Reading a nanobody interface with a DUF5659 protein

The target is a small protein containing a DUF5659 domain, and the binder is a nanobody, a single antibody domain with three variable loops, CDR1 to CDR3.

Target sequence: MSRDRLHGDLICTEDGYKTCDLYLAAFFATAGCPIKSTTRDAKKVFFLFENNELIEKLKSDYFLRQAKVDALSYADNIKSLKSLCASIIGSRDSHR

Starting nanobody: QVQLQESGGGSVQAGGSLTLSCAASGYTGELIMFGWFRQAPGKENEGVAAISVTEGFTTYADSVKGRFTISRDNAKDTVYLRMNSLKPEDTAIYYCASARYSDGMPHLYKYWGQGTQVTVSS

Co-folded model of the target and the binder:
């Protein structure tokens, strides 16, 4: 497996696959891949997933426009992740 | 407005090679994704390969894996599809597509080229 160099908004590491694409993360979650953790870099929230063959297949399905999901589950995950991101970003801006 | 223009199509014998190019122009600063799609007569449009500008990965349909390579010029305006070991079933019109960053929107291939014909004879 070749190692990819980090581009500003994307980290591909041996510890897992990171993405700040909320809709891709929601697709992974809907397909049964749990979010392992979140990290914050400035105004972006990154979602970490296990880097495995399932994630590779799901990325291919997503970006080649072949992905299929339960519509309401996907919508629920999008809403949940948007709320999570807003909470993470808002806590940085809160006065304490 | 983004415009995409494909080039490099043509006719080739089975086993041959072609390289397609996709030149992007207009408001290209927020493009985040390029894809190659193809449509053969009587078949639905199918994804062939994609490259993420923002996430730095490439992906391929199973039918072309190991034979096709997608790449992008670091100058950001041109994407290529190098096609080796071509088969008659690769005959199709090939379209370049792209998506621009939208706040939290699903990745949509909103911009499409006019297509370039690839014909592979047996």
């Amino acid at each position: 497996m070749s190692r990819d160099r980090l581009h500003g908004d994307l980290i591909c590491t041996e510890d897992g696959y990171k993405t700040c694409d909320l809709y891709l993360a929601a697709f992974f979650a809907t397909a049964g891949c749990p979010i392992k953790s979140t990290t914050r870099d400035a105004k972006k929230v990154f979602f970490l997933f296990e880097n495995n063959e399932l994630i590779e297949k799901l990325k291919s399905d997503y970006f080649l426009r072949q992905a299929k999901v339960d519509a309401l589950s996907y919508a629920d995950n999008i809403k949940s992740l948007k709320s999570l991101c807003a909470s993470i970003i808002g806590s940085r801006d809160s006065h304490r | 407005q983004v415009q995409l223009q494909e080039s490099g199509g043509g006719s080739v014998q089975a086993g041959g090679s072609l390289t397609l190019s996709c030149a992007a122009s207009g408001y290209t600063g927020e493009l985040i994704m390029f894809g190659w799609f193809r449509q053969a007569p009587g078949k639905e449009n199918e994804g062939v390969a994609a490259i993420s500008v923002t996430e730095g990965f490439t992906t391929y349909a199973d039918s072309v894996k190991g034979r096709f390579t997608i790449s992008r010029d670091n100058a950001k305006d041109t994407v290529y599809l190098r096609m080796n070991s071509l088969k008659p079933e690769d005959t199709a019109i090939y379209y370049c597509a792209s998506a621009r960053y939208s706040d939290g929107m699903p990745h949509l291939y909103k911009y499409w080229g006019q297509g370039t014909q690839v014909t592979v004879s047996s």

Residues are numbered sequentially along each chain, without an antibody numbering scheme. All structures and binding outcomes here come from computation, not experiment.

The site centers on a target helix carrying Ser60, Phe63 and Leu64, followed by Arg65. Initially, the binder's Met33, Phe57 and Tyr109 gather around Phe63, its Phe37 lies against Leu64 and Arg65, and its Thr59 hydrogen-bonds to Ser60. Each variant is compared with the reference, the best design so far. Swaps always name binder residues, and their contact partners belong to the target.

We begin with G29D+R100I+P106R+H107F. Pro106 rests on Tyr23, while the other three have no lasting target contact. Once these swaps are introduced, the predicted interaction strengthens. The binder shifts, and Arg106 forms salt bridges with Asp9 and Asp21 while touching Phe63. New backbone hydrogen bonds join binder Tyr60 to Ser60 and binder Leu108 to Arg65, though binder Glu55 loses its bond to Tyr17. Charge pairing plausibly helps, but no swap is isolated. All four carry forward in the new reference.

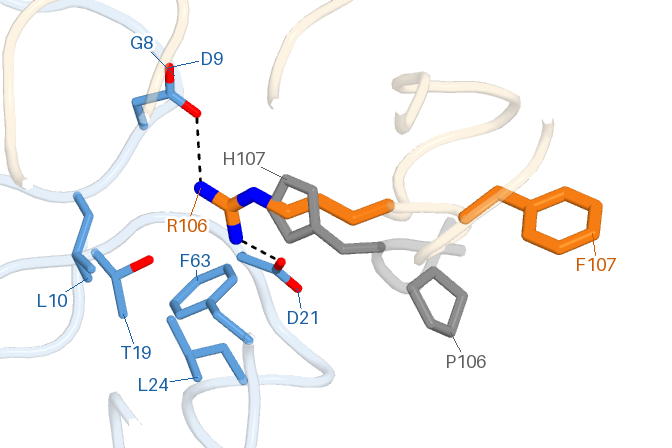
P106R+H107F near target Asp9, Asp21 and Phe63, with the old binder laid onto the new pose, old side chains gray, new ones orange and target residues blue. In every panel, a dashed line is a polar contact in that particular model; only those that persist from model to model count as bonds in the text.

In T54N+F57L+R106I+L108W, Thr54 starts out bonded to Asp9, Phe57 against Leu10 and Phe63, Arg106 paired with both aspartates, and Leu108 against Tyr62 and Phe63. For this variant, predicted binding is much lower. The pose moves and Ile106 only grazes Asp21. Asn54 bonds to the His7 backbone and Trp108 to Tyr62, but these apparently cannot repay the lost bonds to the aspartates.

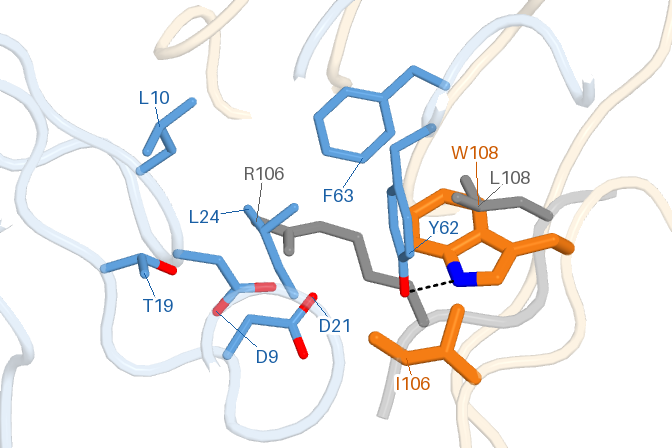
R106I+L108W beside target Asp9, Asp21, Tyr62 and Phe63.

Next comes I32V+T54S+M105G. Ile32 has no stable partner, Thr54 bonds to Asp9, and Met105 lies on Tyr23. The predicted direction for binding is upward. Ser54 keeps its bond, and in a shifted pose binder Tyr101 hydrogen-bonds to Asp21 and the Gly8 backbone. Arg106 gives up its Asp21 salt bridge and now rests on Tyr23. Small, flexible Gly105 may let CDR3 settle differently. This variant becomes the reference.

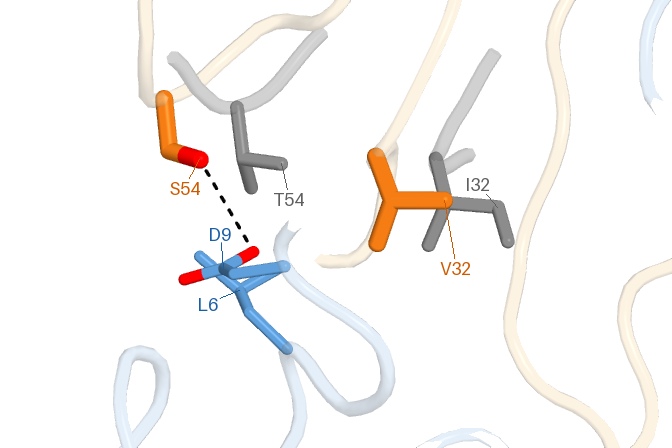
T54S+I32V with target Leu6 and Asp9.

F34Y+S102D+R106A+K110A changes Arg106, on Tyr23, and three residues without regular contacts. With these swaps, the modelled interaction persists essentially unaltered, and the reference stays. Ala106 still touches Tyr23, while binder Tyr101 trades Gly8 for Asp9. Arginine's charge seems dispensable in this pose.

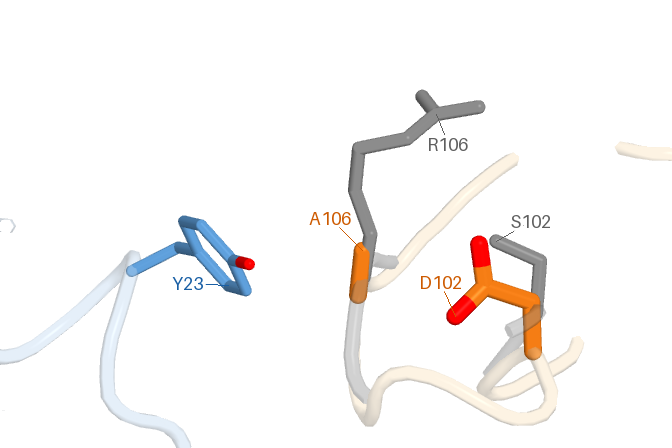
R106A+S102D with target Tyr23.

Consider D29S+F57E+G104K+Y109W. Phe57 covers Leu10, Lys59 and Phe63, while Tyr109 bonds to the Phe63 backbone and leans on Arg65. Gly104 brushes Tyr23, and Asp29 is free. Predicted binding is lower. Trp109 preserves tyrosine's contacts. Glu57 gains a salt bridge to Lys59 but sits near the like-charged Glu56 and loses the ring's packing, probably a poor exchange.

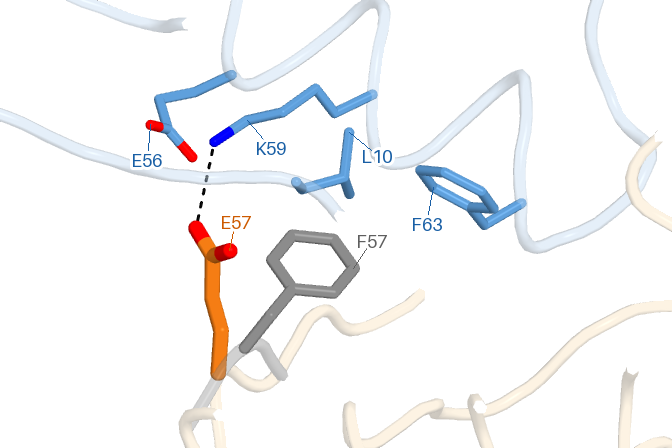
F57E among target Leu10, Glu56, Lys59 and Phe63.

V32Y+F57M+Y101A+G105T replaces Tyr101, which spans His7, Gly8 and Asp21, along with Phe57 on its patch, the lightly touching Gly105 and the free Val32. The prediction points sharply downward. The binder moves, and although Met57 keeps the same partners, Ala101 reaches only His7. Losing tyrosine's ring and both its hydrogen bonds is a likely cost.

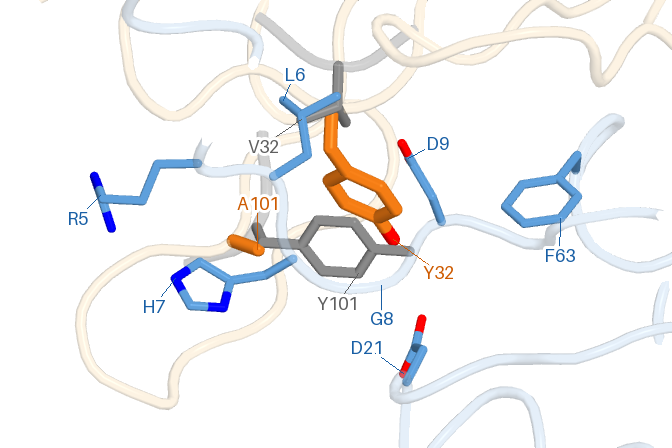
Y101A+V32Y near target His7, Gly8, Asp9 and Asp21.

Y101W+G104A+F107L+Y109A alters Gly104, beside Tyr23, and three CDR3 rings: Tyr101 at Gly8 and Asp21, Phe107 on Phe63, and Tyr109 at Phe63 and Arg65. Once they are swapped, the predicted interaction weakens greatly. The model cannot place this binder reliably, so there are no contacts to interpret. Changing three contacting rings together may remove too much support.

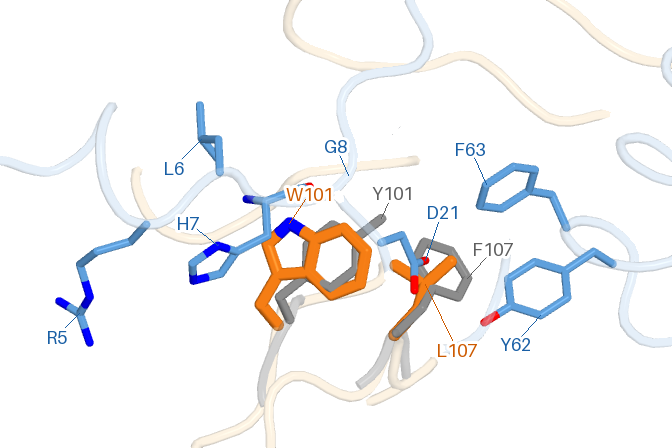
Y101W+F107L near target Gly8, Asp21 and Phe63, with the variant laid onto the earlier design's pose.

In E30D+F34Y+R106A, only Arg106 has a regular partner, Tyr23. Predicted binding is about steady, and the reference is retained. Ala106 again touches Tyr23 and the other two remain unengaged, supporting the idea that a short side chain suffices at 106.

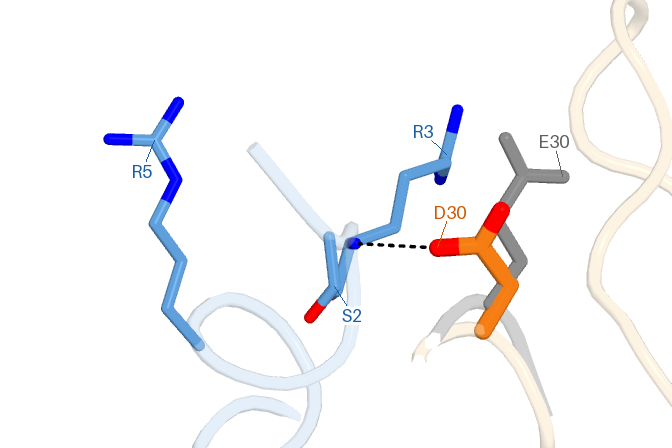
E30D with target Ser2, Arg3 and Arg5.

Now take M33S+A50T+Y109W. Met33 contacts Phe63, Ala50 skims Phe63 and Leu64, and Tyr109 holds Phe63 and Arg65. The computed direction is downward. Thr50 packs more closely and Trp109 keeps its partners, but Ser33 loses touch, and both hydrogen bonds to target Ser60 disappear. Those bonds and methionine's nonpolar cover probably matter.

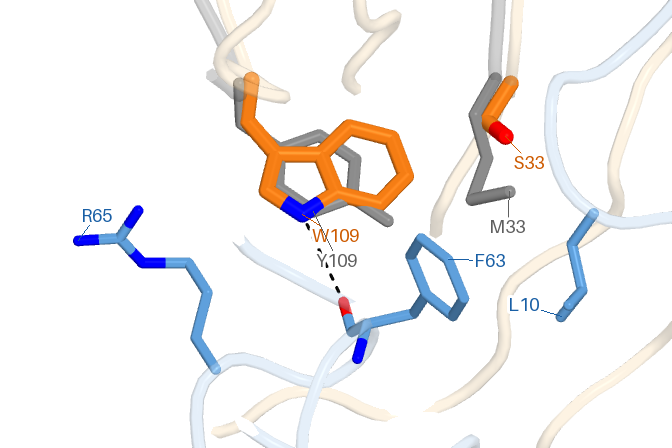
Y109W+M33S around target Leu10, Phe63 and Arg65.

L31N+F57L+Y101F changes the free Leu31, Phe57 on Leu10, Lys59 and Phe63, and the doubly bonded Tyr101. With these in place, the modelled interaction weakens. Leu57 reaches only Phe63. Phe101 still lies against Gly8 and Asp21 but makes neither hydrogen bond, suggesting a role for tyrosine's hydroxyl, although the smaller residue at 57 could share the blame.

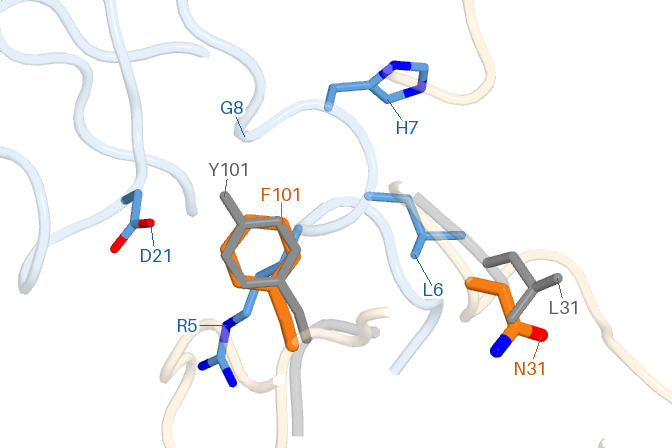
Y101F+L31N near target His7, Gly8 and Asp21.

In M33Y+T59Q+F107W, Met33 and Phe107 begin on Phe63, while Thr59 bonds to Ser60 and touches Leu64. Predicted binding is far lower. Both new rings meet Phe63, but Gln59 packs against Ser60 without bonding. Binder Tyr60 also loses its Ser60 bond, and Phe57 leaves Lys59 and Phe63. Three larger side chains may crowd the helix.

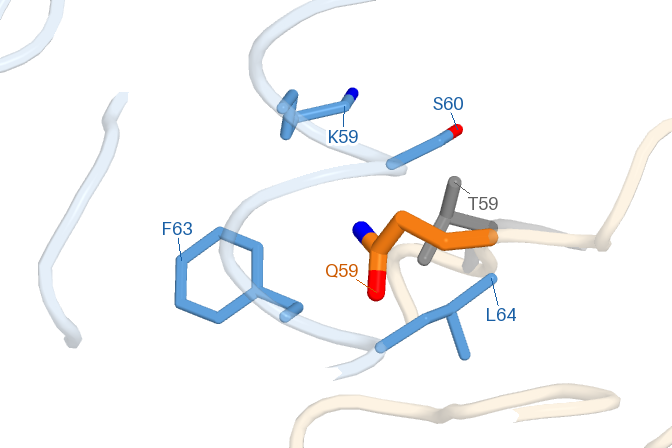
T59Q against target Lys59, Ser60, Phe63 and Leu64.

D29Y+V32I+Y101N+R106Y swaps two free residues, Tyr101 at Gly8 and Asp21, and Arg106 on Tyr23. The expected direction for binding is downward. Tyr106 keeps the Tyr23 contact, but Asn101 scarcely meets Gly8. Asparagine is polar, yet seems too short to do tyrosine's job.

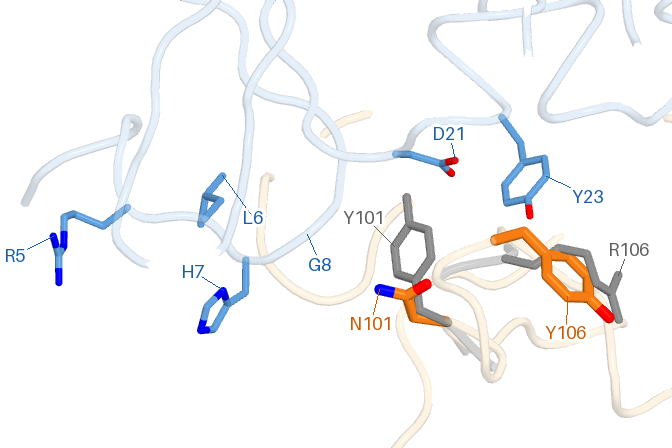
Y101N+R106Y with target Gly8, Asp21 and Tyr23.

D29L+V32Y+Y101G+G105M again involves the free Asp29 and Val32 and the bonded Tyr101, plus Gly105, which skims His7, Asp21 and Tyr23. Once these swaps are made, the predicted interaction weakens greatly. Gly101 has no lasting contact, the pose shifts, and binder Phe107 leaves Phe63. Arg106 regains its Asp21 salt bridge, apparently a poor substitute for the tyrosine.

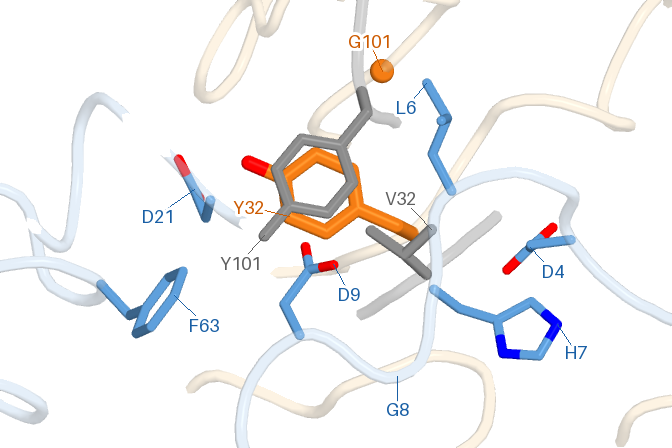
Y101G+V32Y near target His7, Gly8, Asp21 and Phe63.

In S54A+G105P+Y109S, the outgoing residues are Ser54 bonded to Asp9, Gly105 beside Tyr23, and Tyr109 at Phe63 and Arg65. Computed binding is much lower. Pro105 settles on Tyr23 as the binder shifts, but Ala54 loses Asp9 and Ser109 hardly reaches Arg65. Binder Thr59 and Tyr101 each lose a bond too, so the damage probably spans the site.

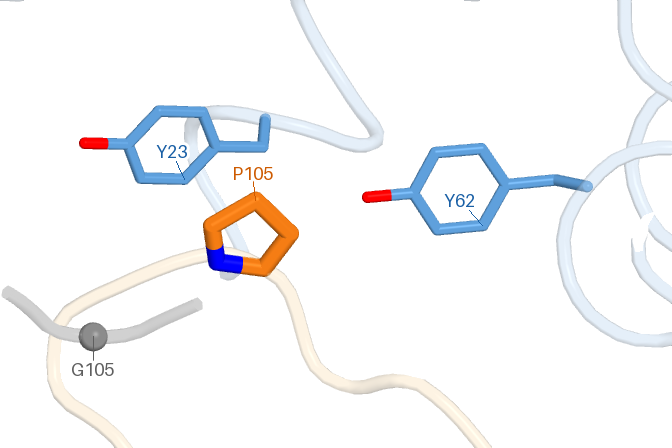
G105P beside target Tyr23 and Tyr62, with the old binder laid onto the new pose.

D29E+Y101Q+R106Y+Y109F replaces both hydrogen-bonding CDR3 tyrosines, the free Asp29 and Arg106 on Tyr23. The prediction is steeply downward. In a changed pose, Tyr106 stays on Tyr23, Gln101 bonds to Asp9 instead of Gly8 and Asp21, and Phe109 only brushes Phe63 and Arg65. The missing hydroxyl at 109 may have helped hold that ring in place.

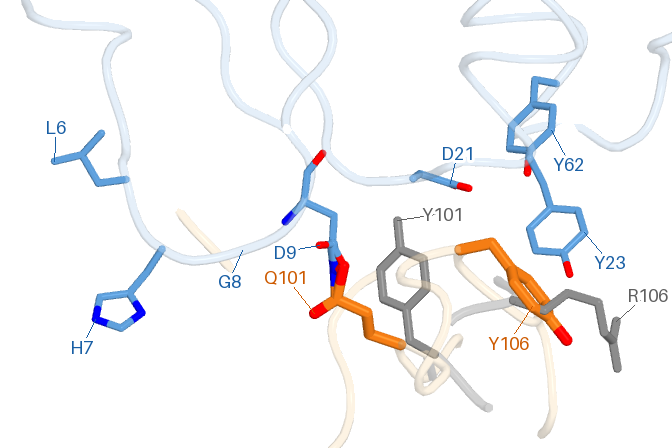
Y101Q+R106Y near target Gly8, Asp9, Asp21 and Tyr23.

S54T+G105M+F107H restores three starting residues, replacing Ser54 at Asp9, Gly105 near Tyr23 and Phe107 on Phe63. With these reversions, the predicted interaction weakens. The binder shifts, Met105 lies on Tyr23, His107 disengages, and Thr54 misses Asp9. Tyr101 loses both bonds while Arg106 returns to Asp21. Since threonine bonded to Asp9 earlier, its effect seems to depend on the pose.

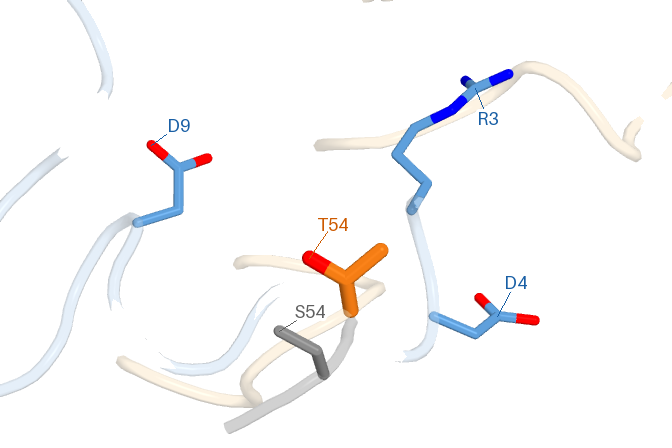
S54T near target Arg3, Asp4 and Asp9.

E30T+S54Y+G105Y+Y109M changes the free Glu30, Ser54 at Asp9, Gly105 near Tyr23, and Tyr109 at Phe63 and Arg65. Modelled binding is lower. Tyr54 lies against Arg3 and His7, Tyr105 against Tyr23, and Met109 against Arg65. The added packing apparently fails to offset lost hydrogen bonds to Asp9 and the Phe63 and Gly8 backbones.

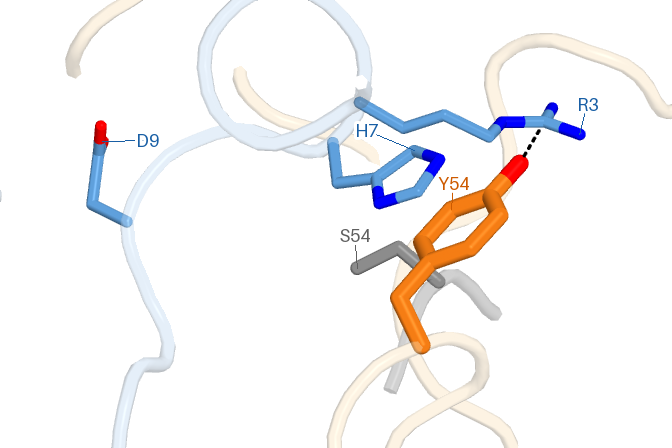
S54Y with target Arg3, His7 and Asp9.

In S54A+Y101H+F107I, Ser54 initially holds Asp9, Tyr101 holds Gly8 and Asp21, and Phe107 touches Phe63. The predicted direction is strongly downward. Ala54 meets His7, His101 bonds to Asp9, and Ile107 keeps Phe63 while its backbone bonds to Asp21. Binder Gly104 adds a backbone bond to Leu22. Tyrosine's bonds are gone, but the contacts do not explain so large a drop.

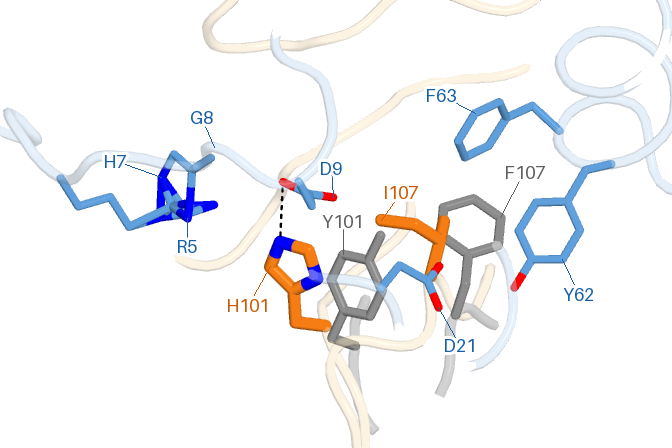
Y101H+F107I among target Gly8, Asp9, Asp21 and Phe63.

E30D+S54T+F57M+Y101H swaps the free Glu30, Ser54 at Asp9, Phe57 on Leu10, Lys59 and Phe63, and Tyr101 at Gly8 and Asp21. Once it is introduced, the predicted interaction weakens. Thr54 touches His7, Met57 misses Leu10, and His101 meets Asp21 without bonding. Binder Thr59 also loses its Ser60 bond. A few gains elsewhere seem insufficient to replace these hydrogen bonds.

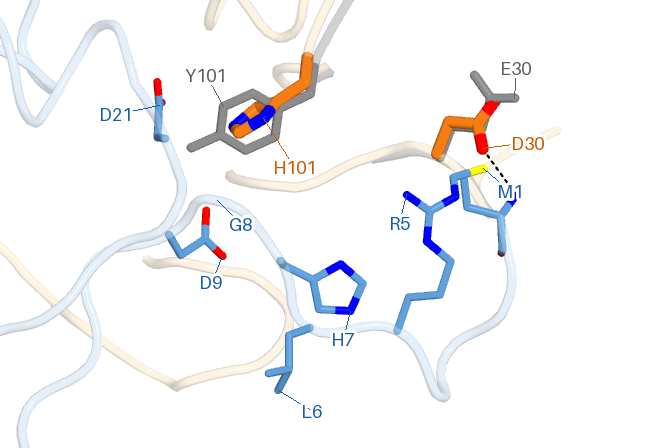
Y101H+E30D near target His7, Gly8, Asp9 and Asp21.

The best design overall is therefore G29D+I32V+T54S+R100I+M105G+P106R+H107F. It is predicted to bind far better than the starting nanobody, with moderate confidence in the modelled interface.

Final nanobody: QVQLQESGGGSVQAGGSLTLSCAASGYTDELVMFGWFRQAPGKENEGVAAISVSEGFTTYADSVKGRFTISRDNAKDTVYLRMNSLKPEDTAIYYCASAIYSDGGRFLYKYWGQGTQVTVSS

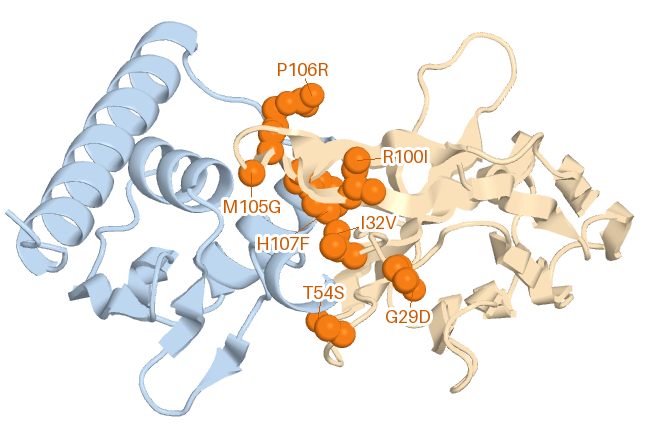
The whole final complex, with the target pale blue, the binder pale orange and side chains that differ from the start as orange spheres.

What does this target want? Because the swaps came in groups, the lessons for individual positions are inferences. The predictions favor nonpolar cover for target Phe63, supplied by binder Met33, Phe57 and Phe107. They favor tyrosine at binder positions 101 and 109, where a ring and a hydroxyl allow both packing and hydrogen bonding: Tyr101 at Gly8 and Asp21, and Tyr109 at Arg65 and the Phe63 backbone. Small hydroxyl side chains suit binder positions 54 and 59, facing Asp9 and Ser60, and glycine suits 105. The framework contributes too, with binder Phe37 on Leu64 and Arg65, Asp62 paired with Lys57, and the Gly47 and Tyr60 backbones bonded to Gln66 and Ser60.

Binder position 106 accepts arginine or alanine in the final pose. The predictions argue against replacing either CDR3 tyrosine, putting an acid at 57, enlarging several residues around the target helix, or giving up established hydrogen bonds for extra packing.